Mutating a nanobody against a putative Se/S carrier protein

Our target is the putative Se/S carrier protein-like domain-containing protein of Denitrobacterium detoxificans, or possibly one domain of it: MRLFSGKTETALVVAFDSTASAFAFSDAAGPAGIEGRLVPTPRSLSAGCGMAWRGAPASRESVESLLAAEGIDDARIALLQLK

Our starting binder is a nanobody of 120 residues: EVQLVESGGGLVQAGGSLRLSCAASGFSISNSPGTWYRQAPGKEREWVAAIKPDGTTNYADSVKGRFTISRDNSKNTVYLQMNSLKPEDTAVYYCNVLRFRRGGPPDLYWGQGTQVTVSS

In silico complex, binder last:
Amino acid sequence: MRLFSGKTETALVVAFDSTASAFAFSDAAGPAGIEGRLVPTPRSLSAGCGMAWRGAPASRESVESLLAAEGIDDARIALLQLK
Amino acid sequence: EVQLVESGGGLVQAGGSLRLSCAASGFSISNSPGTWYRQAPGKEREWVAAIKPDGTTNYADSVKGRFTISRDNSKNTVYLQMNSLKPEDTAVYYCNVLRFRRGGPPDLYWGQGTQVTVSS
């Protein structure tokens, strides 16, 4: 039985140019109460370090604020349809 | 009721200085990161500087060495000291504070903005 085949959802995705930035963001997000996880960078985004963070669309402004607080300036944010 | 109120903007000659304040009420900023953004006419909002609860600071390249972000938790206020101002610093400046909650996602608060105009 194939479940969820072809199903996608809107996700907030943050792509990074460096792995250091990706880990720094992910490490800060958990204690901040911002749910998400590191994932391989989706093909629809520009190439970078190959690592992105995926979370809920509702977190966008909190994510932007946390990126700024951590001094991360090599991130790109997008809303994408992902599995 | 939670509020953030920016103040300290105004008109200043190039090379001058201004100190912006972001006073919070309705909660303590002691455990909150604070951030300044700015938006010039016809441009997208850009971040300027950020300060973490532990005092760690980060700056956009365009302001490094000229601007200093700081906090005074006893006054529940985040500051931006702007020195060596340039016409390109002209913008509405907004402060933003991230409030962590015991459970669930953090709250995000914005001030209404304060205008900074730098004439040559």
């Amino acid at each position: 039985m194939r479940l969820f085949s072809g199903k996608t959802e809107t996700a907030l995705v943050v792509a990074f140019d460096s792995t250091a930035s990706a880990f720094a963001f992910s490490d800060a997000a958990g204690p901040a109460g911002i749910e998400g996880r590191l994932v391989p960078t989706p093909r629809s985004l520009s190439a970078g370090c190959g690592m992105a963070w995926r979370g809920a669309p509702a977190s966008r402004e909190s994510v932007e604020s946390l990126l700024a607080a951590e001094g991360i300036d090599d991130a790109r944010i997008a809303l994408l349809q992902l599995k | 009721e939670v509020q953030l109120v920016e103040s300290g903007g105004g008109l200043v000659q190039a090379g001058g200085s201004l100190r912006l304040s972001c006073a919070a009420s309705g909660f303590s900023i002691s455990n909150s990161p604070g951030t300044w953004y700015r938006q010039a006419p016809g441009k997208e909002r850009e971040w300027v500087a950020a300060i973490k609860p532990d005092g760690t600071t980060n700056y956009a390249d365009s302001v490094k060495g000229r601007f200093t972000i700081s906090r005074d938790n006893s006054k529940n206020t985040v500051y931006l000291q702007m020195n060596s101002l340039k016409p390109e610093d002209t913008a509405v400046y907004y402060c933003n504070v991230l409030r962590f909650r015991r459970g669930g996602p953090p709250d995000l608060y914005w001030g209404q903005g304060t205008q900074v105009t730098v004439s040559s």

The site is a helical stretch of the target from E61 to E70, together with G71 and a neighbouring patch from A32 to I34. The helix offers small side chains, S62, S65, A68 and A69, flanked by glutamates. The nanobody meets it with framework residues and all three binding loops, CDR1, CDR2 and CDR3. We number residues sequentially along each chain, without an antibody numbering scheme. Every structure here is computed, and every effect on binding comes from scoring those models, with nothing measured.

We begin with K52R, in CDR2. The binder's lysine rests against target A69 and forms a salt bridge with E70. The mutation is predicted to diminish binding, and the nanobody can no longer be placed reliably. Arginine keeps the positive charge, so its longer reach and broader tip may be the trouble. We keep the lysine.

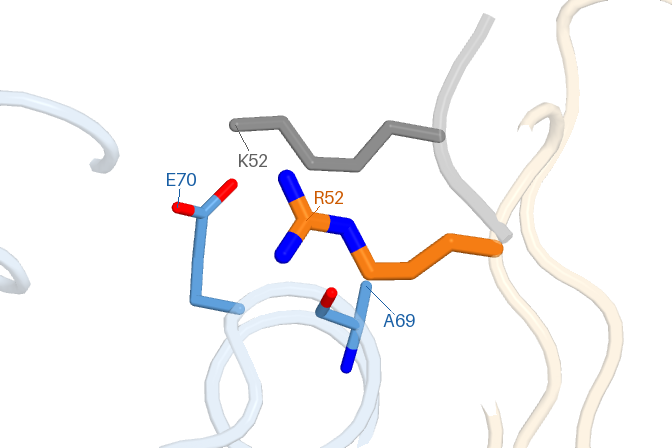
K52R beside target A69 and E70, with the old side chain in gray, the new one in orange and target residues in blue. Dashes in these pictures mark polar contacts in a single prediction; the description keeps to bonds found in a majority of the models.

The next design carries T56I, at a CDR2 threonine that makes no lasting contact with the target. Predicted binding is essentially unchanged. Isoleucine finds no partner either, so the added hydrophobic surface presumably has nothing to cover. We stay with the starting sequence.

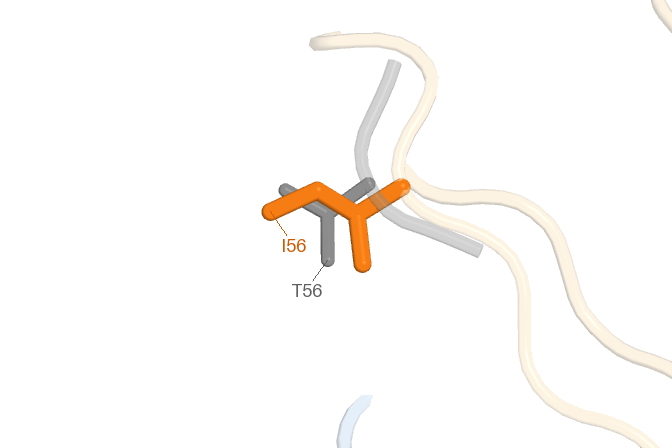
T56I, with no target residue close enough to be drawn.

Now take two mutations together, T35M and N58M. Binder T35 only grazes target S65 and A68, while N58 hydrogen bonds to the backbone of target A69 and lies against G71. The pair is inferior by the score and gives no dependable complex. Two long side chains may crowd the helix, though we cannot assign the loss to either one. Both are dropped.

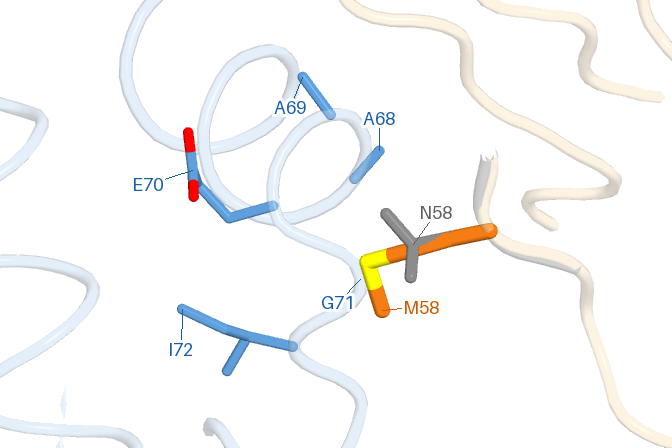
N58M laid onto the earlier design's pose, near target residues A68 to I72.

Another pair is K52H with L108N. The lysine is the partner of target A69 and E70, and the leucine, in CDR3, leans on target E61. The predicted effect is negative, and the binding arrangement becomes uncertain. A mostly neutral histidine could forfeit the salt bridge, and asparagine offers less nonpolar surface than leucine. Either could matter, and we keep neither.

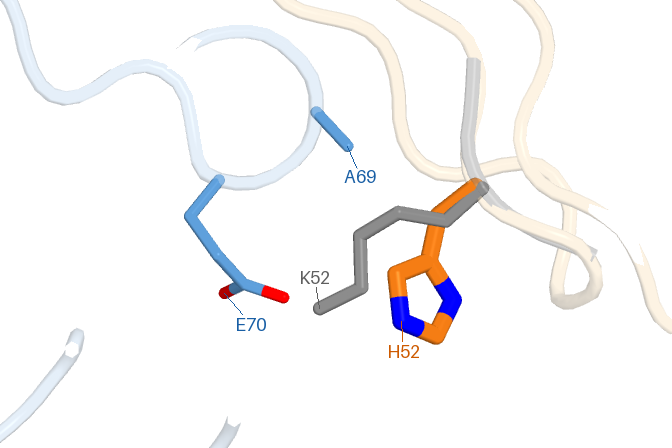
K52H laid onto the earlier design's pose, with target A69 and E70.

In CDR1, P33H replaces a proline that sits against target A69. Here we get a predicted gain. Histidine keeps that contact, and over in CDR3, binder L98 now meets target S65. Since the histidine adds no partner of its own, the benefit may come from a shift in how the loops settle on the helix. This becomes the best design so far.

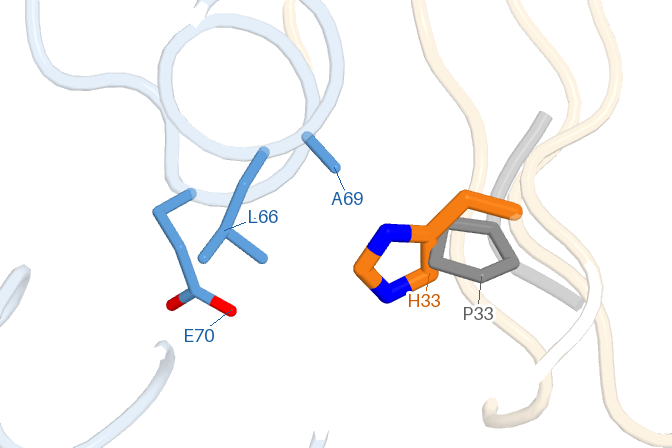
P33H with target L66, A69 and E70.

On that background comes P106I. This CDR3 proline covers the target's A32, G33 and I34. Predicted binding is sharply reduced, and no convincing complex emerges. Proline's ring restricts the backbone as well as supplying a compact contact surface, so isoleucine may disturb both the shape of the loop and its fit. The proline stays.

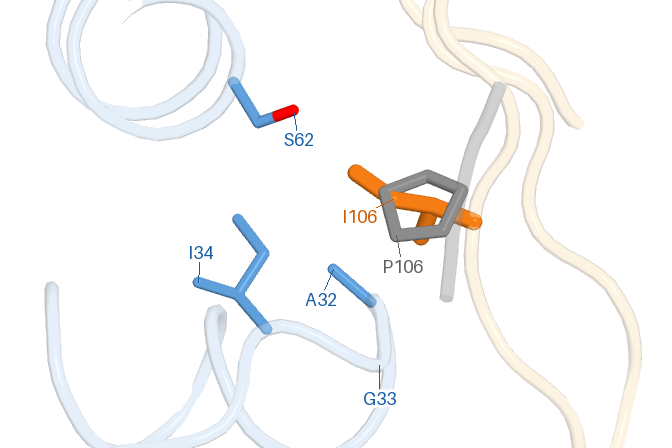
P106I with target A32, G33, I34 and S62.

N58S shortens the binder asparagine that bonds to the backbone of target A69 and touches G71. The design is far inferior by the score, and its position on the target is unresolved. Serine can form hydrogen bonds, but it may be too small to do so here while also filling the space beside G71. We retain asparagine.

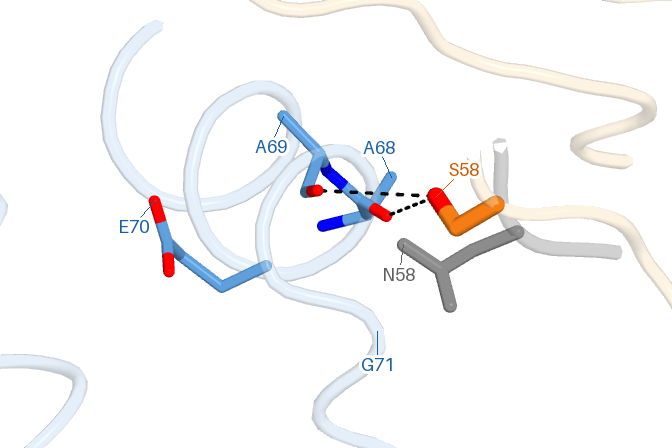
N58S with target A68, A69, E70 and G71.

Next we change two neighbours in CDR1, with G34A and T35V. The glycine has no regular target contact, and the threonine just brushes target S65 and A68. Together they are predicted to boost binding. Binder A34 still has no steady partner, but V35 now packs against target A68. Valine swaps threonine's hydroxyl for a methyl group, which should suit an alanine surface, while replacing glycine may steady the backbone. We cannot separate those effects, and both mutations join P33H in the best design so far.

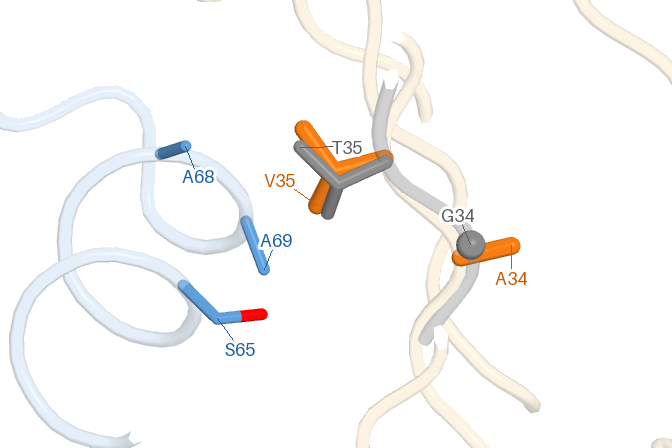
G34A and T35V with target S65, A68 and A69.

K52Y puts an aromatic ring in place of the lysine that contacts target A69 and pairs with E70. The result is a large predicted loss, with no trustworthy placement of the nanobody. Tyrosine is bulky and uncharged, so it probably fits poorly while giving the glutamate no opposite charge. It is set aside.

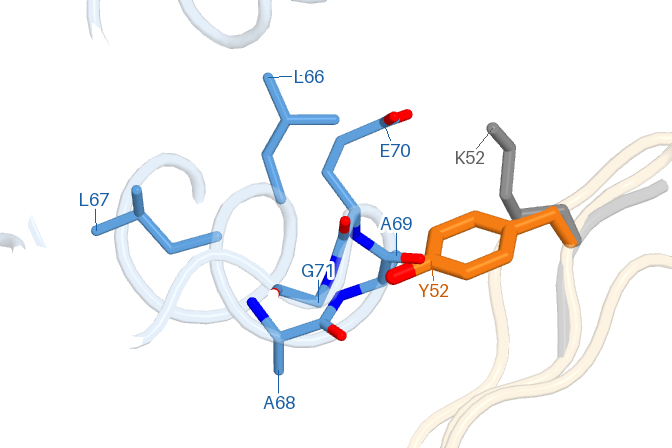
K52Y laid onto the earlier design's pose, beside target residues L66 to G71.

Consider P105I, at a CDR3 proline that only skims target G33. It is predicted to diminish binding greatly, and the modelled complex is too uncertain to read. So faint a contact hardly explains the loss, which suggests that the proline helps to shape the loop. We leave it in place.

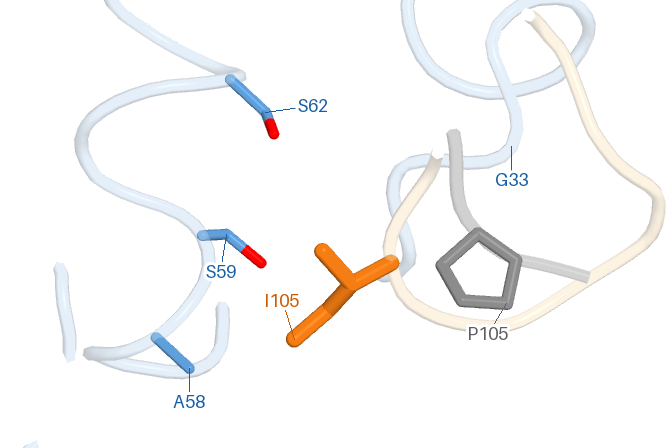
P105I with target G33, A58, S59 and S62.

P105D replaces the same proline, lightly touching target G33, with a short acidic side chain. The predicted effect is strongly negative, again without a settled binding arrangement. Negative charge may be unwelcome near this acidic site, but that would not explain the isoleucine result. The simpler inference is that both mutations remove a useful backbone constraint. Aspartate is discarded too.

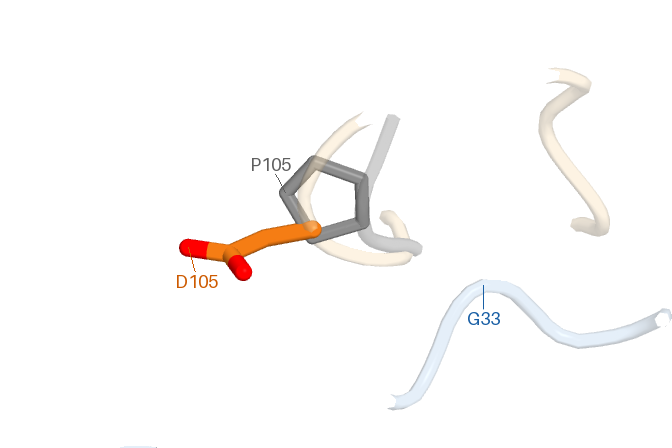
P105D with target G33.

P53T changes a proline in CDR2 that has no sustained contact with the target. This design is far superior by the score. The threonine makes no sustained contact either, and the new interactions all appear elsewhere. Binder Y37 hydrogen bonds to target S65, binder L98 reaches target L66, and binder W110 lies against target E61. Perhaps freeing the backbone next to K52 lets the whole binding face seat differently, although the contacts do not show how. With P53T added, we have a new best design so far.

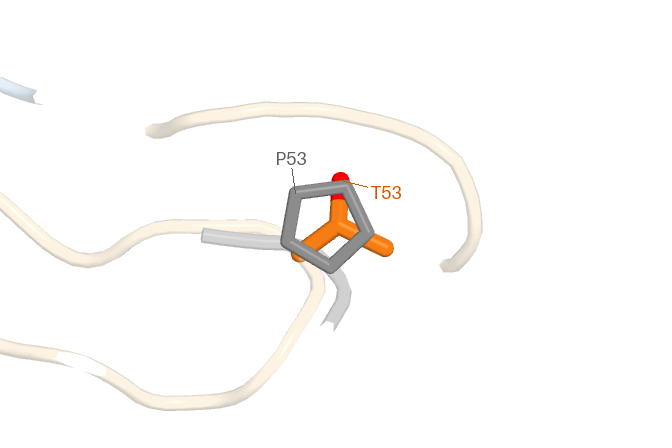
P53T, with no target residue near enough to be shown.

From there, K52N gives us a shorter, neutral residue in place of the lysine that touches target A69 and bridges to E70. Predicted binding is reduced. Asparagine still rests on A69 and even hydrogen bonds to its backbone, but the salt bridge is gone. The new bond apparently cannot make up for the charge pair, so lysine remains.

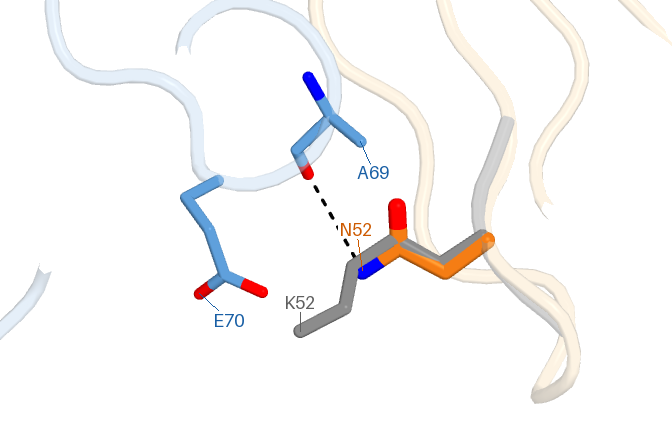
K52N with target A69 and E70.

L108K introduces a positive charge where the binder's leucine now lies against target E61 and S62. We see a predicted loss. Lysine makes only glancing contact with target A58, E61 and S62, and binder L98 loses its hold on target L66. A nearby glutamate does not guarantee a salt bridge, and leucine's packing seems to be worth more here. We keep the leucine.

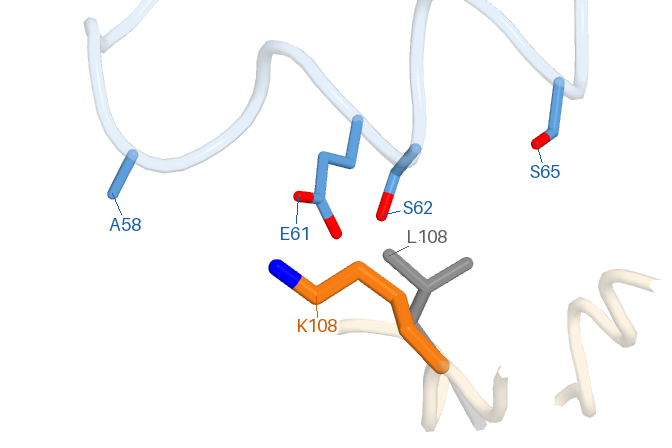
L108K with target A58, E61, S62 and S65.

With N58T we return to the asparagine that bonds to the backbone of target A69 and rests on G71. The predicted effect is roughly neutral. Threonine keeps the G71 contact and bonds to the backbone of target A68 instead. Its extra methyl group may supply packing that serine lacks, though the two are tested on different backgrounds. The mutation is not carried forward.

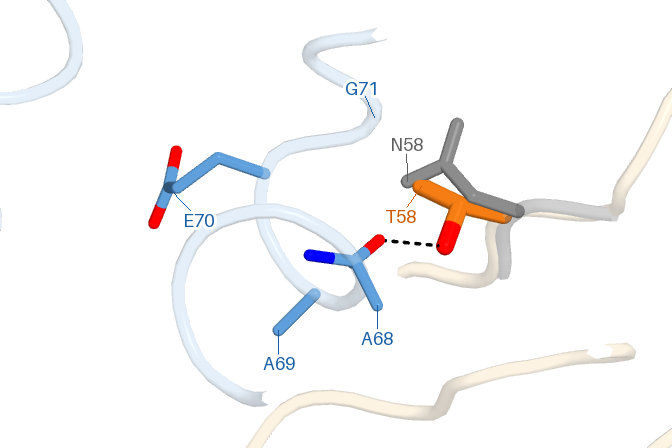
N58T with target A68, A69, E70 and G71.

L108P puts a ring in place of the leucine that covers target E61 and S62. This design is inferior by the score. Proline holds E61 but not S62. Binder L98 gains contact with target S65, yet binder Y37 loses its hydrogen bonds to that serine, and binder R45 loses its salt bridge to target E61. A backbone restriction here may shift the neighbouring framework against the helix. Leucine stays.

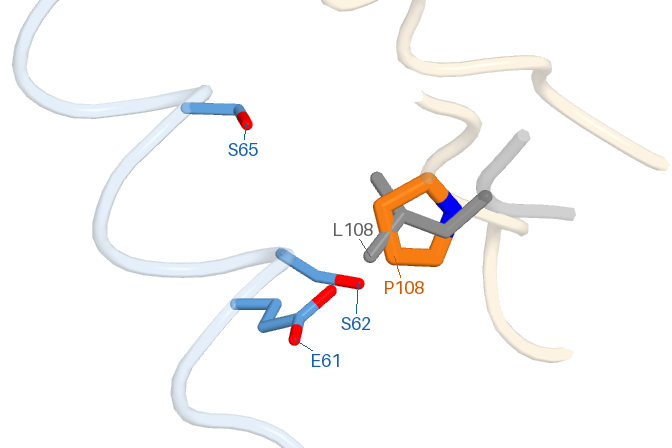
L108P with target E61, S62 and S65.

H33I replaces the CDR1 histidine that sits on target A69. Predicted binding is about the same. Isoleucine spreads across target S65, L66 and A69, but binder V35, L98 and L108 lose their packing on target A68, L66 and S62, respectively. The local gain and the losses elsewhere appear to cancel, and we keep histidine.

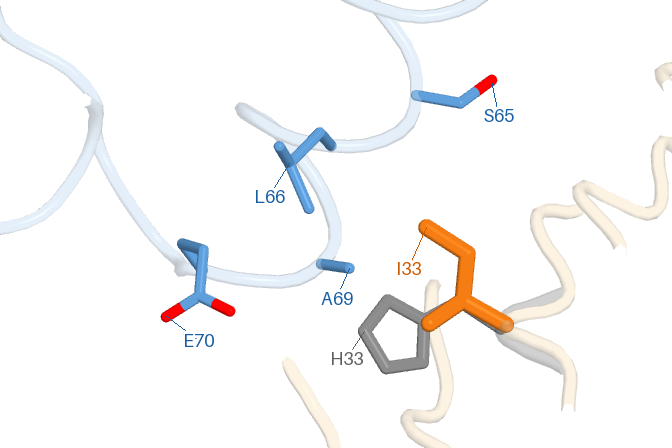
H33I with target S65, L66, A69 and E70.

The best design overall therefore carries P33H, G34A, T35V and P53T. Its predicted binding is greatly improved over the start, and its interface is modelled with confidence.

Here is its sequence: EVQLVESGGGLVQAGGSLRLSCAASGFSISNSHAVWYRQAPGKEREWVAAIKTDGTTNYADSVKGRFTISRDNSKNTVYLQMNSLKPEDTAVYYCNVLRFRRGGPPDLYWGQGTQVTVSS

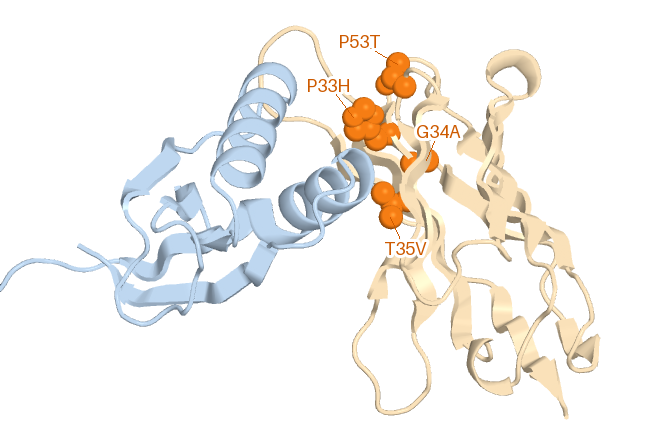
The whole final complex, with the target in pale blue, the binder in pale orange and the side chains that differ from the start as orange spheres.

So what does this target want from a binder? The predictions favor close packing over the small residues of its helix, with positive charges at either end. Binder H33, V35, W47 and A50 cover target A68 and A69, while binder L98 and L108 between them cover target E61, S62 and L66. Binder R45 pairs with target E61 and E64, and binder K52 with target E70. Hydrogen bonds run from binder Y37 and N96 to target S65, and from binder W110 to target E61. Beside the helix, binder F100 and P106 cover the target patch from A32 to I34. Several of these binder positions are never mutated, so their roles rest on the modelled contacts alone.

Among the binder positions that are varied, the predictions favor lysine at 52, where even arginine falls short, and leucine over lysine or proline at 108. Position 58 appears to need a compact polar residue that can both bond to the target backbone and pack, as asparagine and threonine do, and serine is one to avoid. Histidine and isoleucine serve about equally at 33, and alanine at 34 with valine at 35 is favored as a pair. The predictions also argue for judging each proline separately, keeping those at 105 and 106 but using threonine at 53, where the largest predicted gain comes from a residue with no steady target contact of its own.